# Shaping a nanobody against a cyanobacterial inclusion body protein

Target, inclusion body protein from Oscillatoria sp. SIO1A7 (possibly a single domain): MATQPIAPRTINVLTVIDAETLVKNYQNHNPKTTADKPAFVSEHPQTIHMIASTGDSIHGSDSSELRVAAYVDDIIRWRAVSISIDTSYTVELYKFTKIDDKPTVITKPREIPSSTGRYWQAVVIAGSGTETYDLSFKILDRSGTELVYLTWDPYITAIKLKNKENKKSPA

Starting nanobody: QVQLQESGGGLVQPGGSLRLSCAASGSISSIIRIGWYRQAPGKQRELVAAIYSVGIIRYADSVKGRFTISRDNAKNTVYLQMNSLKPEDTAVYYCTALREETLQFYWGQGTQVTVSS

In silico complex, binder last:
């Protein structure tokens, strides 16, 4: 069985966000957070948990710095949810901003509305390389009031697929 | 909703050339990527070349310098010029397209390329 993954695949990235902790720490942020000026969540790194399927992760699973195994033509999909069981808060990704000058790895991420929610996606267009994006989200209360606007800066990495033969004798 | 028709395959000697064509029809205004995959007997499919709507062109390392992908927008046709062909280029070549709205890949029926003396 050849195990080299050949694009195109869909790579799903779920981000679980501790919305209650973030609202508590950022709702009185000075100056007040806005969509154009979100606050970085740098002092609360354990509030952001990025998750992909086991075969898609190469580093940083369950953290704010997840790296996935993405090959050219793969589709990456991002969505975010609150960790809260009672759904007191909801979370919404609203902006992806490339923050480095490195060569392009993915197409510009775009939002896709669906009947079950919204997600963002892009297509991998490089055989290798890493980009850094700010992923910005907002947290809403039960009435739909937007409470805070926040951001973090994960990496997006493409892995060059090399034609490796099956290894018969690992050392 | 995208139909892809390949042509131009055949038998060629090593060092020879072939030109594959892929005519696209249907909902083609939303295609954000069009290109070619190939599959040799007993092997996984692999990317050969692709054009993305943002102007980026990608080639597999094994074909760089030998293959050239191009597009004729007036005819909605993508071409793969294959020069300096080698026996390891023997495969079925598939035209592939990605529509923005569905984000699923569409595949043609494939065209056989055989490089043999």

The target site combines strand residues, including Asp73, Ile75, Arg110 and Gln121 to Val124, with loops bearing Pro5 to Pro8, Val72, Thr104, Thr107, Ile125 to Gly127 and Lys160. The nanobody meets it with its three binding loops (CDRs) and part of its framework.

Numbering is sequential along each chain, not by an antibody scheme, and residues are the nanobody's unless labelled as the target's. Every structure, gain and loss described here is a computational estimate rather than a measurement.

## Mutant 1

With p.Arg33Gly + p.Ile56Asn + p.Arg58Tyr, predicted binding is stronger than for the starting design. The pose shifts, and CDR1 gives up Arg33's salt bridge to target Asp73. In CDR2, Asn56 replaces packing on target Ile125 with hydrogen bonds to the backbone of target Thr104 and Ile125. Position 58 moves from target Ala126 to Val72 and Gly127, a nonpolar patch that plausibly suits a ring. No substitution can claim the gain alone, and all three enter the running best.

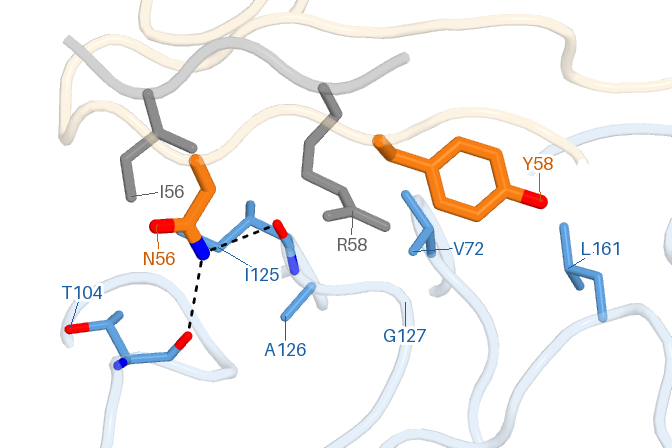
The p.Arg58Tyr and p.Ile56Asn substitutions near target Val72, Thr104, Ile125 and Gly127, with old side chains gray, new ones orange and target residues blue. Each close-up shows one of several predicted models, with close polar atoms joined by dashes; the text counts only contacts that most of the models share.

## Mutant 2

The p.Tyr58Phe + p.Leu98Phe + p.Leu103Ile mutant underperforms the running best in silico. Phe58 keeps the tyrosine's contacts, which points suspicion at CDR3. Phe98 reaches beyond target Val123 to Pro8 and Ile75, while Ile103 leaves target Gln121, Ala122 and Val123 for Ile75. The pose shifts, perhaps because both side chains crowd one spot.

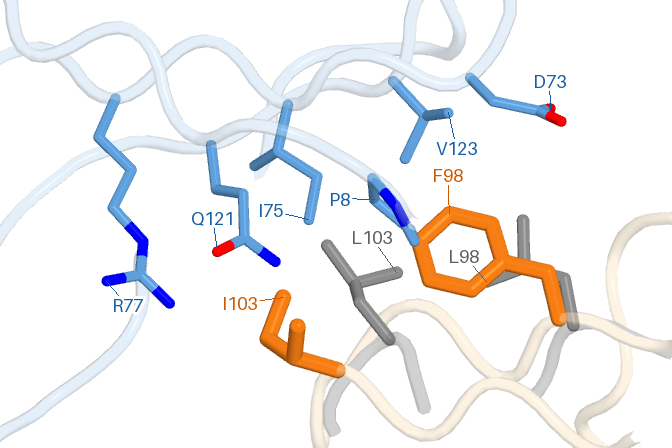
The p.Leu103Ile and p.Leu98Phe substitutions near target Pro8, Ile75, Gln121 and Val123, with the old binder laid onto the new pose.

## Mutant 3

Introducing p.Ile32Gly + p.Asn56Ile + p.Glu101Gly brings a large predicted loss. No reliable pose emerges, so only the old contacts offer clues. Glycine lacks the side chain with which Ile32 rests on target Thr107, and isoleucine cannot make Asn56's hydrogen bonds. Glu101 only grazes target Ile112, though glycine there may loosen CDR3.

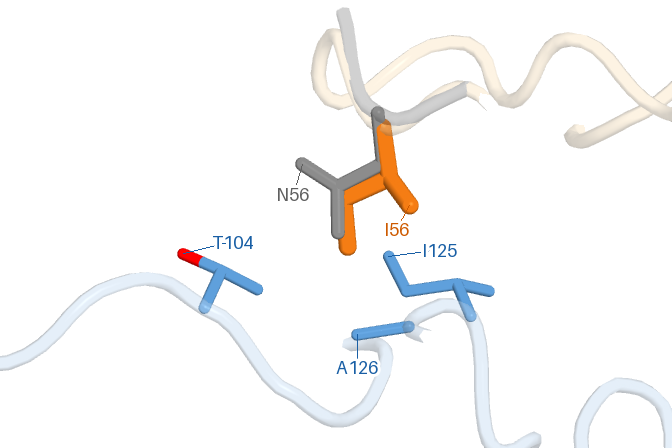
The p.Asn56Ile substitution near target Thr104, Ile125 and Ala126, laid onto the earlier pose.

## Mutant 4

For p.Tyr52Phe + p.Tyr58Met + p.Leu98Phe, predicted binding is far weaker, and the nanobody cannot be placed with confidence. In CDR2, Tyr52 packs on target Val72 and Ile125 and hydrogen-bonds to target Asp73, a bond phenylalanine cannot supply. Losing the ring at 58 or enlarging 98 may also contribute.

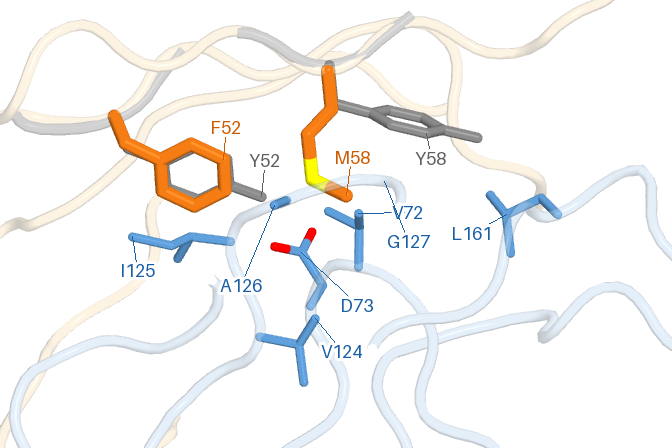
The p.Tyr58Met and p.Tyr52Phe substitutions near target Val72, Asp73, Ile125 and Gly127, laid onto the earlier pose.

## Mutant 5

The combination p.Val54Asn + p.Tyr58Phe + p.Arg99Ile is predicted to boost binding. Phe58 still lies against target Val72 and Gly127, so the hydroxyl appears dispensable. Asn54 only brushes the target, and position 99 has no lasting contact before or after. Nearby, Leu103 gains packing on target Arg110 and takes over from Thr102 a backbone hydrogen bond to target Gln121, suggesting an indirect effect on CDR3. This becomes the running best.

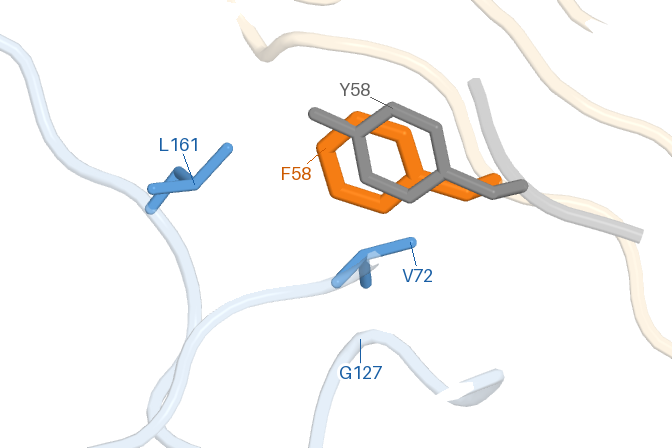
The p.Tyr58Phe substitution beside target Val72, Gly127 and Leu161.

## Mutant 6

Carrying p.Ser30Gly + p.Ile34Asn, this mutant outperforms the running best in silico. Neither CDR1 position touches the target consistently, before or after, so contacts do not explain the gain. Both substitutions are carried forward.

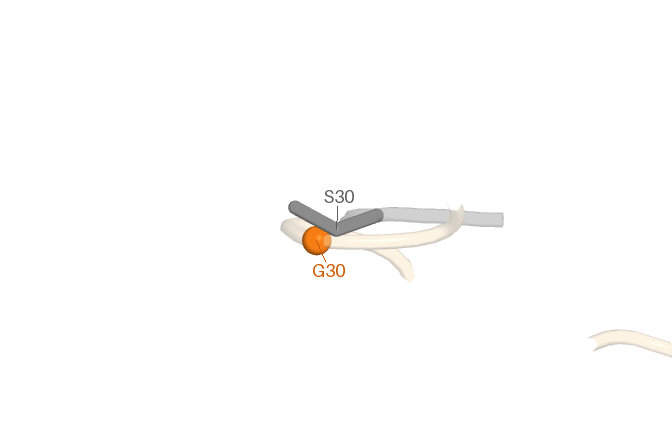
The p.Ser30Gly substitution, with no target residue close enough to draw.

## Mutant 7

Together, p.Ile32Leu + p.Leu98Trp + p.Leu103Asp are predicted to diminish binding sharply. There is no dependable pose to inspect. Tryptophan may be too bulky where Leu98 meets target Val123, and aspartate puts a charge where Leu103 packs on target Arg110, Gln121 and Ala122. Leu32 also reshapes the side chain facing target Thr107.

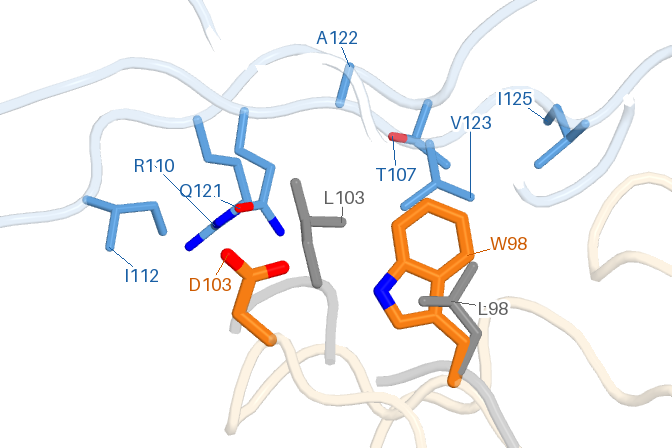
The p.Leu103Asp and p.Leu98Trp substitutions near target Arg110, Gln121, Ala122 and Val123, laid onto the earlier pose.

## Mutant 8

The result of p.Asn54Gly + p.Asn56Leu + p.Ile99Leu is a predicted loss. The pose shifts, Gly54 loses a faint contact, and position 99 stays off the target. Leu56 packs on target Ile125 but cannot hydrogen-bond to its backbone as Asn56 does, suggesting that this spot prefers a polar partner.

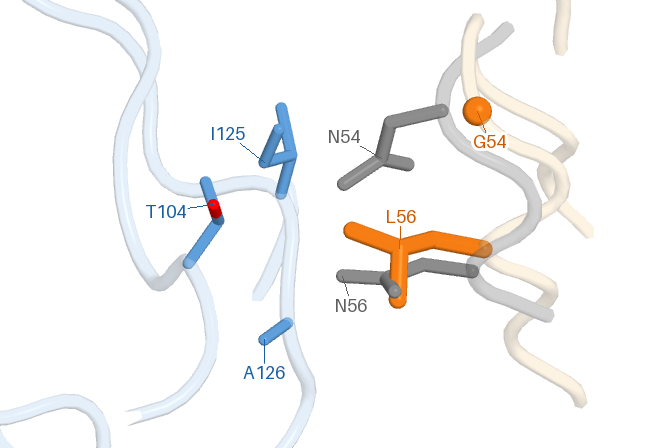
The p.Asn56Leu and p.Asn54Gly substitutions near target Thr104, Ile125 and Ala126.

## Mutant 9

With p.Ile32Thr + p.Thr102Asn + p.Phe105Gly, predicted binding is much weaker, and the pose is unresolved. In CDR3, Phe105 covers target Pro8, Asp73, Ile75 and Val123, so removing its ring probably leaves a gap at the heart of the interface. Thr32 also offers less nonpolar surface to target Thr107, while Thr102 has little contact to lose.

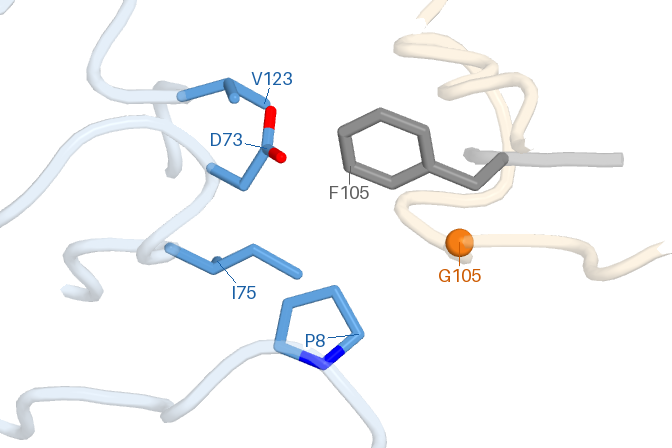
The p.Phe105Gly substitution near target Pro8, Asp73, Ile75 and Val123.

## Mutant 10

The p.Asn54Arg + p.Glu101Asp + p.Leu103Ile mutant underperforms by a wide margin in silico. Asp101 loses Glu101's backbone hydrogen bond to target Arg110, and Ile103 slides from target Arg110 and Ala122 toward Ile75 and Val123, losing its backbone bond to target Gln121. These losses apparently outweigh Arg54's new packing on target Thr104 and a salt bridge from Glu100 to target Arg110.

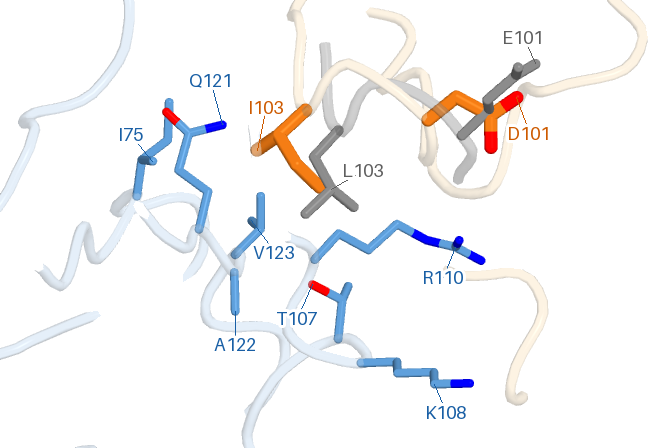
The p.Leu103Ile and p.Glu101Asp substitutions near target Ile75, Arg110, Gln121 and Val123.

## Mutant 11

A large predicted loss follows p.Tyr52Asn + p.Glu100Tyr + p.Leu103His. No convincing pose is found. Asparagine is probably too short to replace Tyr52 at target Asp73, Tyr100 removes a negative charge beside target Arg110, and histidine puts a polar ring where Leu103 packs. Any of these could be responsible.

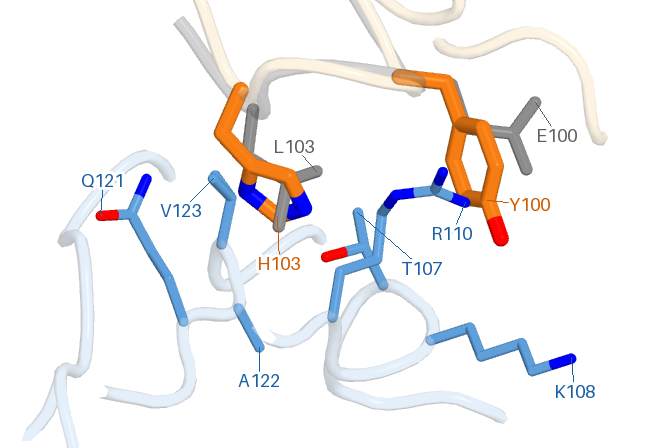
The p.Leu103His and p.Glu100Tyr substitutions near target Arg110, Gln121 and Ala122, laid onto the earlier pose.

## Mutant 12

Combining p.Tyr52Ile + p.Asn54Phe + p.Asn56Trp is predicted to diminish binding greatly, leaving the pose uncertain. CDR2 gives up the groups that hydrogen-bond to target Asp73 and the backbone of target Ile125, while two bulky rings arrive. Added hydrophobic surface seems a poor replacement for those bonds.

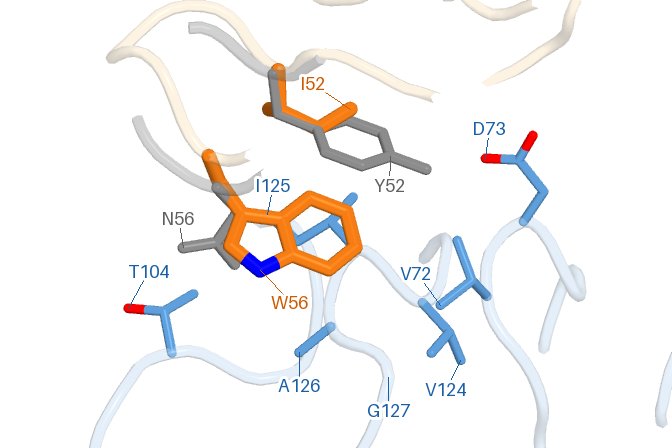
The p.Asn56Trp and p.Tyr52Ile substitutions near target Asp73, Thr104 and Ile125, laid onto the earlier pose.

## Mutant 13

For p.Asn56Gln + p.Thr102Ser + p.Leu103Asn, predicted binding is weaker. As the pose shifts, the longer Gln56 bonds to the backbone of target Thr104 instead of Ile125. Ser102 gains a backbone bond to target Gln121, Asn103 hydrogen-bonds to target Thr107, Lys108 and Gln121, and Glu100 forms a salt bridge with target Arg110. Extra polar contacts need not help, possibly because burying polar groups costs their bonds to water.

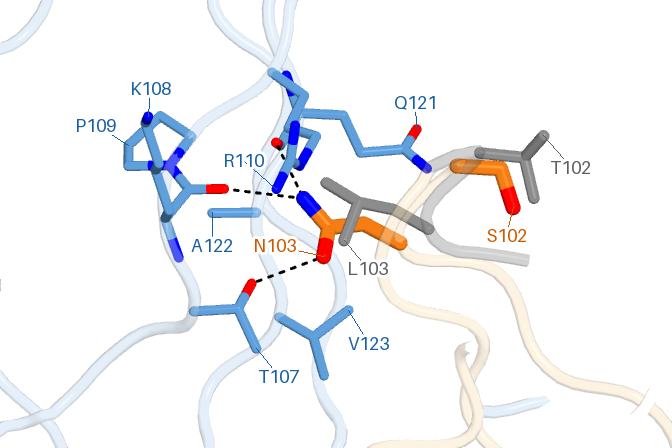
The p.Leu103Asn and p.Thr102Ser substitutions near target Thr107, Lys108, Arg110 and Gln121.

## Mutant 14

The pair p.Phe58Leu + p.Leu103Trp produces a steep predicted loss. The pose shifts, and Leu58 meets target Ala126 instead of Val72. Trp103 rests on target Thr107 and Arg110, giving up the packing on target Gln121 and Ala122 and the backbone bond to Gln121. It may be too large for leucine's place.

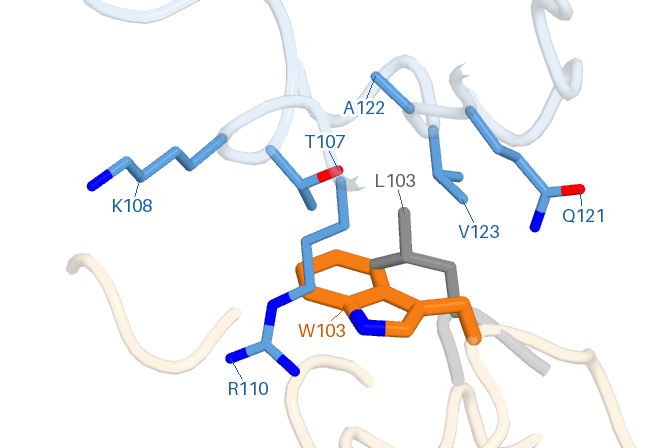
The p.Leu103Trp substitution near target Thr107, Arg110, Gln121 and Ala122.

## Mutant 15

With p.Asn54Leu + p.Asn56Leu + p.Thr102Trp, the nanobody underperforms heavily in silico. Leu54 remains peripheral, and Leu56 again trades a hydrogen bond for packing on target Ile125. Trp102 gains packing on target Ile112 and a backbone bond to target Gln121, but in the shifted pose Leu103 loses its own bond to that residue and its contact with target Arg110.

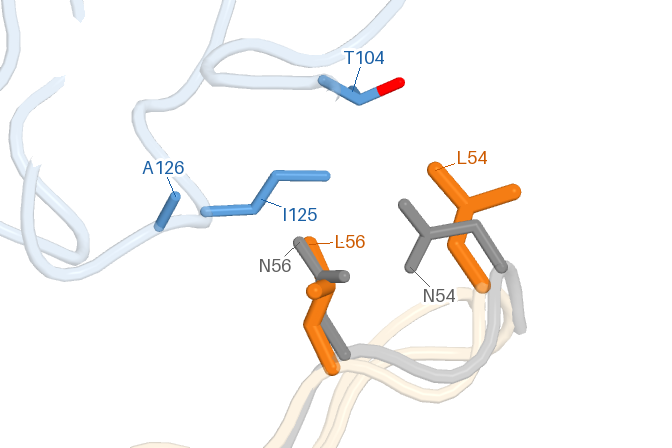
The p.Asn56Leu and p.Asn54Leu substitutions near target Thr104, Ile125 and Ala126.

## The best design and what the target wants

Mutant 6 is the overall best: QVQLQESGGGLVQPGGSLRLSCAASGSISGIIGNGWYRQAPGKQRELVAAIYSNGNIFYADSVKGRFTISRDNAKNTVYLQMNSLKPEDTAVYYCTALIEETLQFYWGQGTQVTVSS

It carries p.Ser30Gly + p.Arg33Gly + p.Ile34Asn + p.Val54Asn + p.Ile56Asn + p.Arg58Phe + p.Arg99Ile. Predicted binding is far stronger than at the start, and the modelled interface is moderately confident.

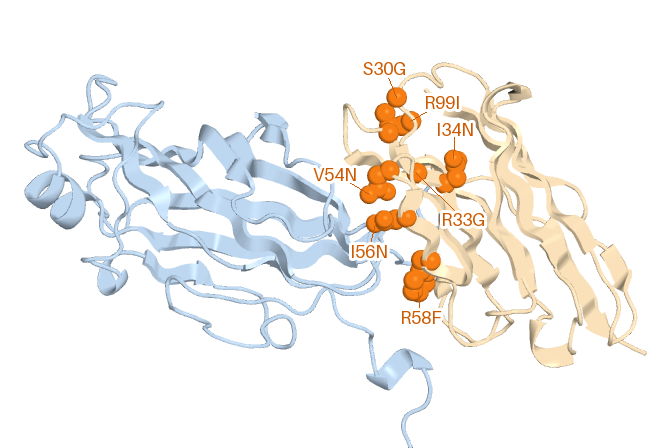
The final complex, with the target pale blue, the nanobody pale orange and side chains that differ from the start as orange spheres.

Because substitutions always come in groups, lessons about single positions are inferences. In CDR2, the predictions favor tyrosine at 52 for target Asp73, a short amide at 56 for the backbone of target Ile125, and an aromatic ring at 58 against target Val72. In CDR3, they favor leucines at 98 and 103 along target Gln121 to Val123, Phe105 over target Pro8 and Ile75, and glutamates at 100 and 101, which make backbone hydrogen bonds with target Arg110.

In CDR1, Ile32 covers target Thr107. The unvaried framework adds Tyr37 at target Asp73, Leu47 at target Val72, Arg45 and Trp107 along target Pro5 to Pro8, and a salt bridge from Asp61 to target Lys160.

The predictions disfavor hydrophobic or longer side chains at 56, aromatic bulk at 98, and every tested replacement of Ile32, Tyr52, Leu103 or Phe105. They also caution against adding contacts that displace existing ones.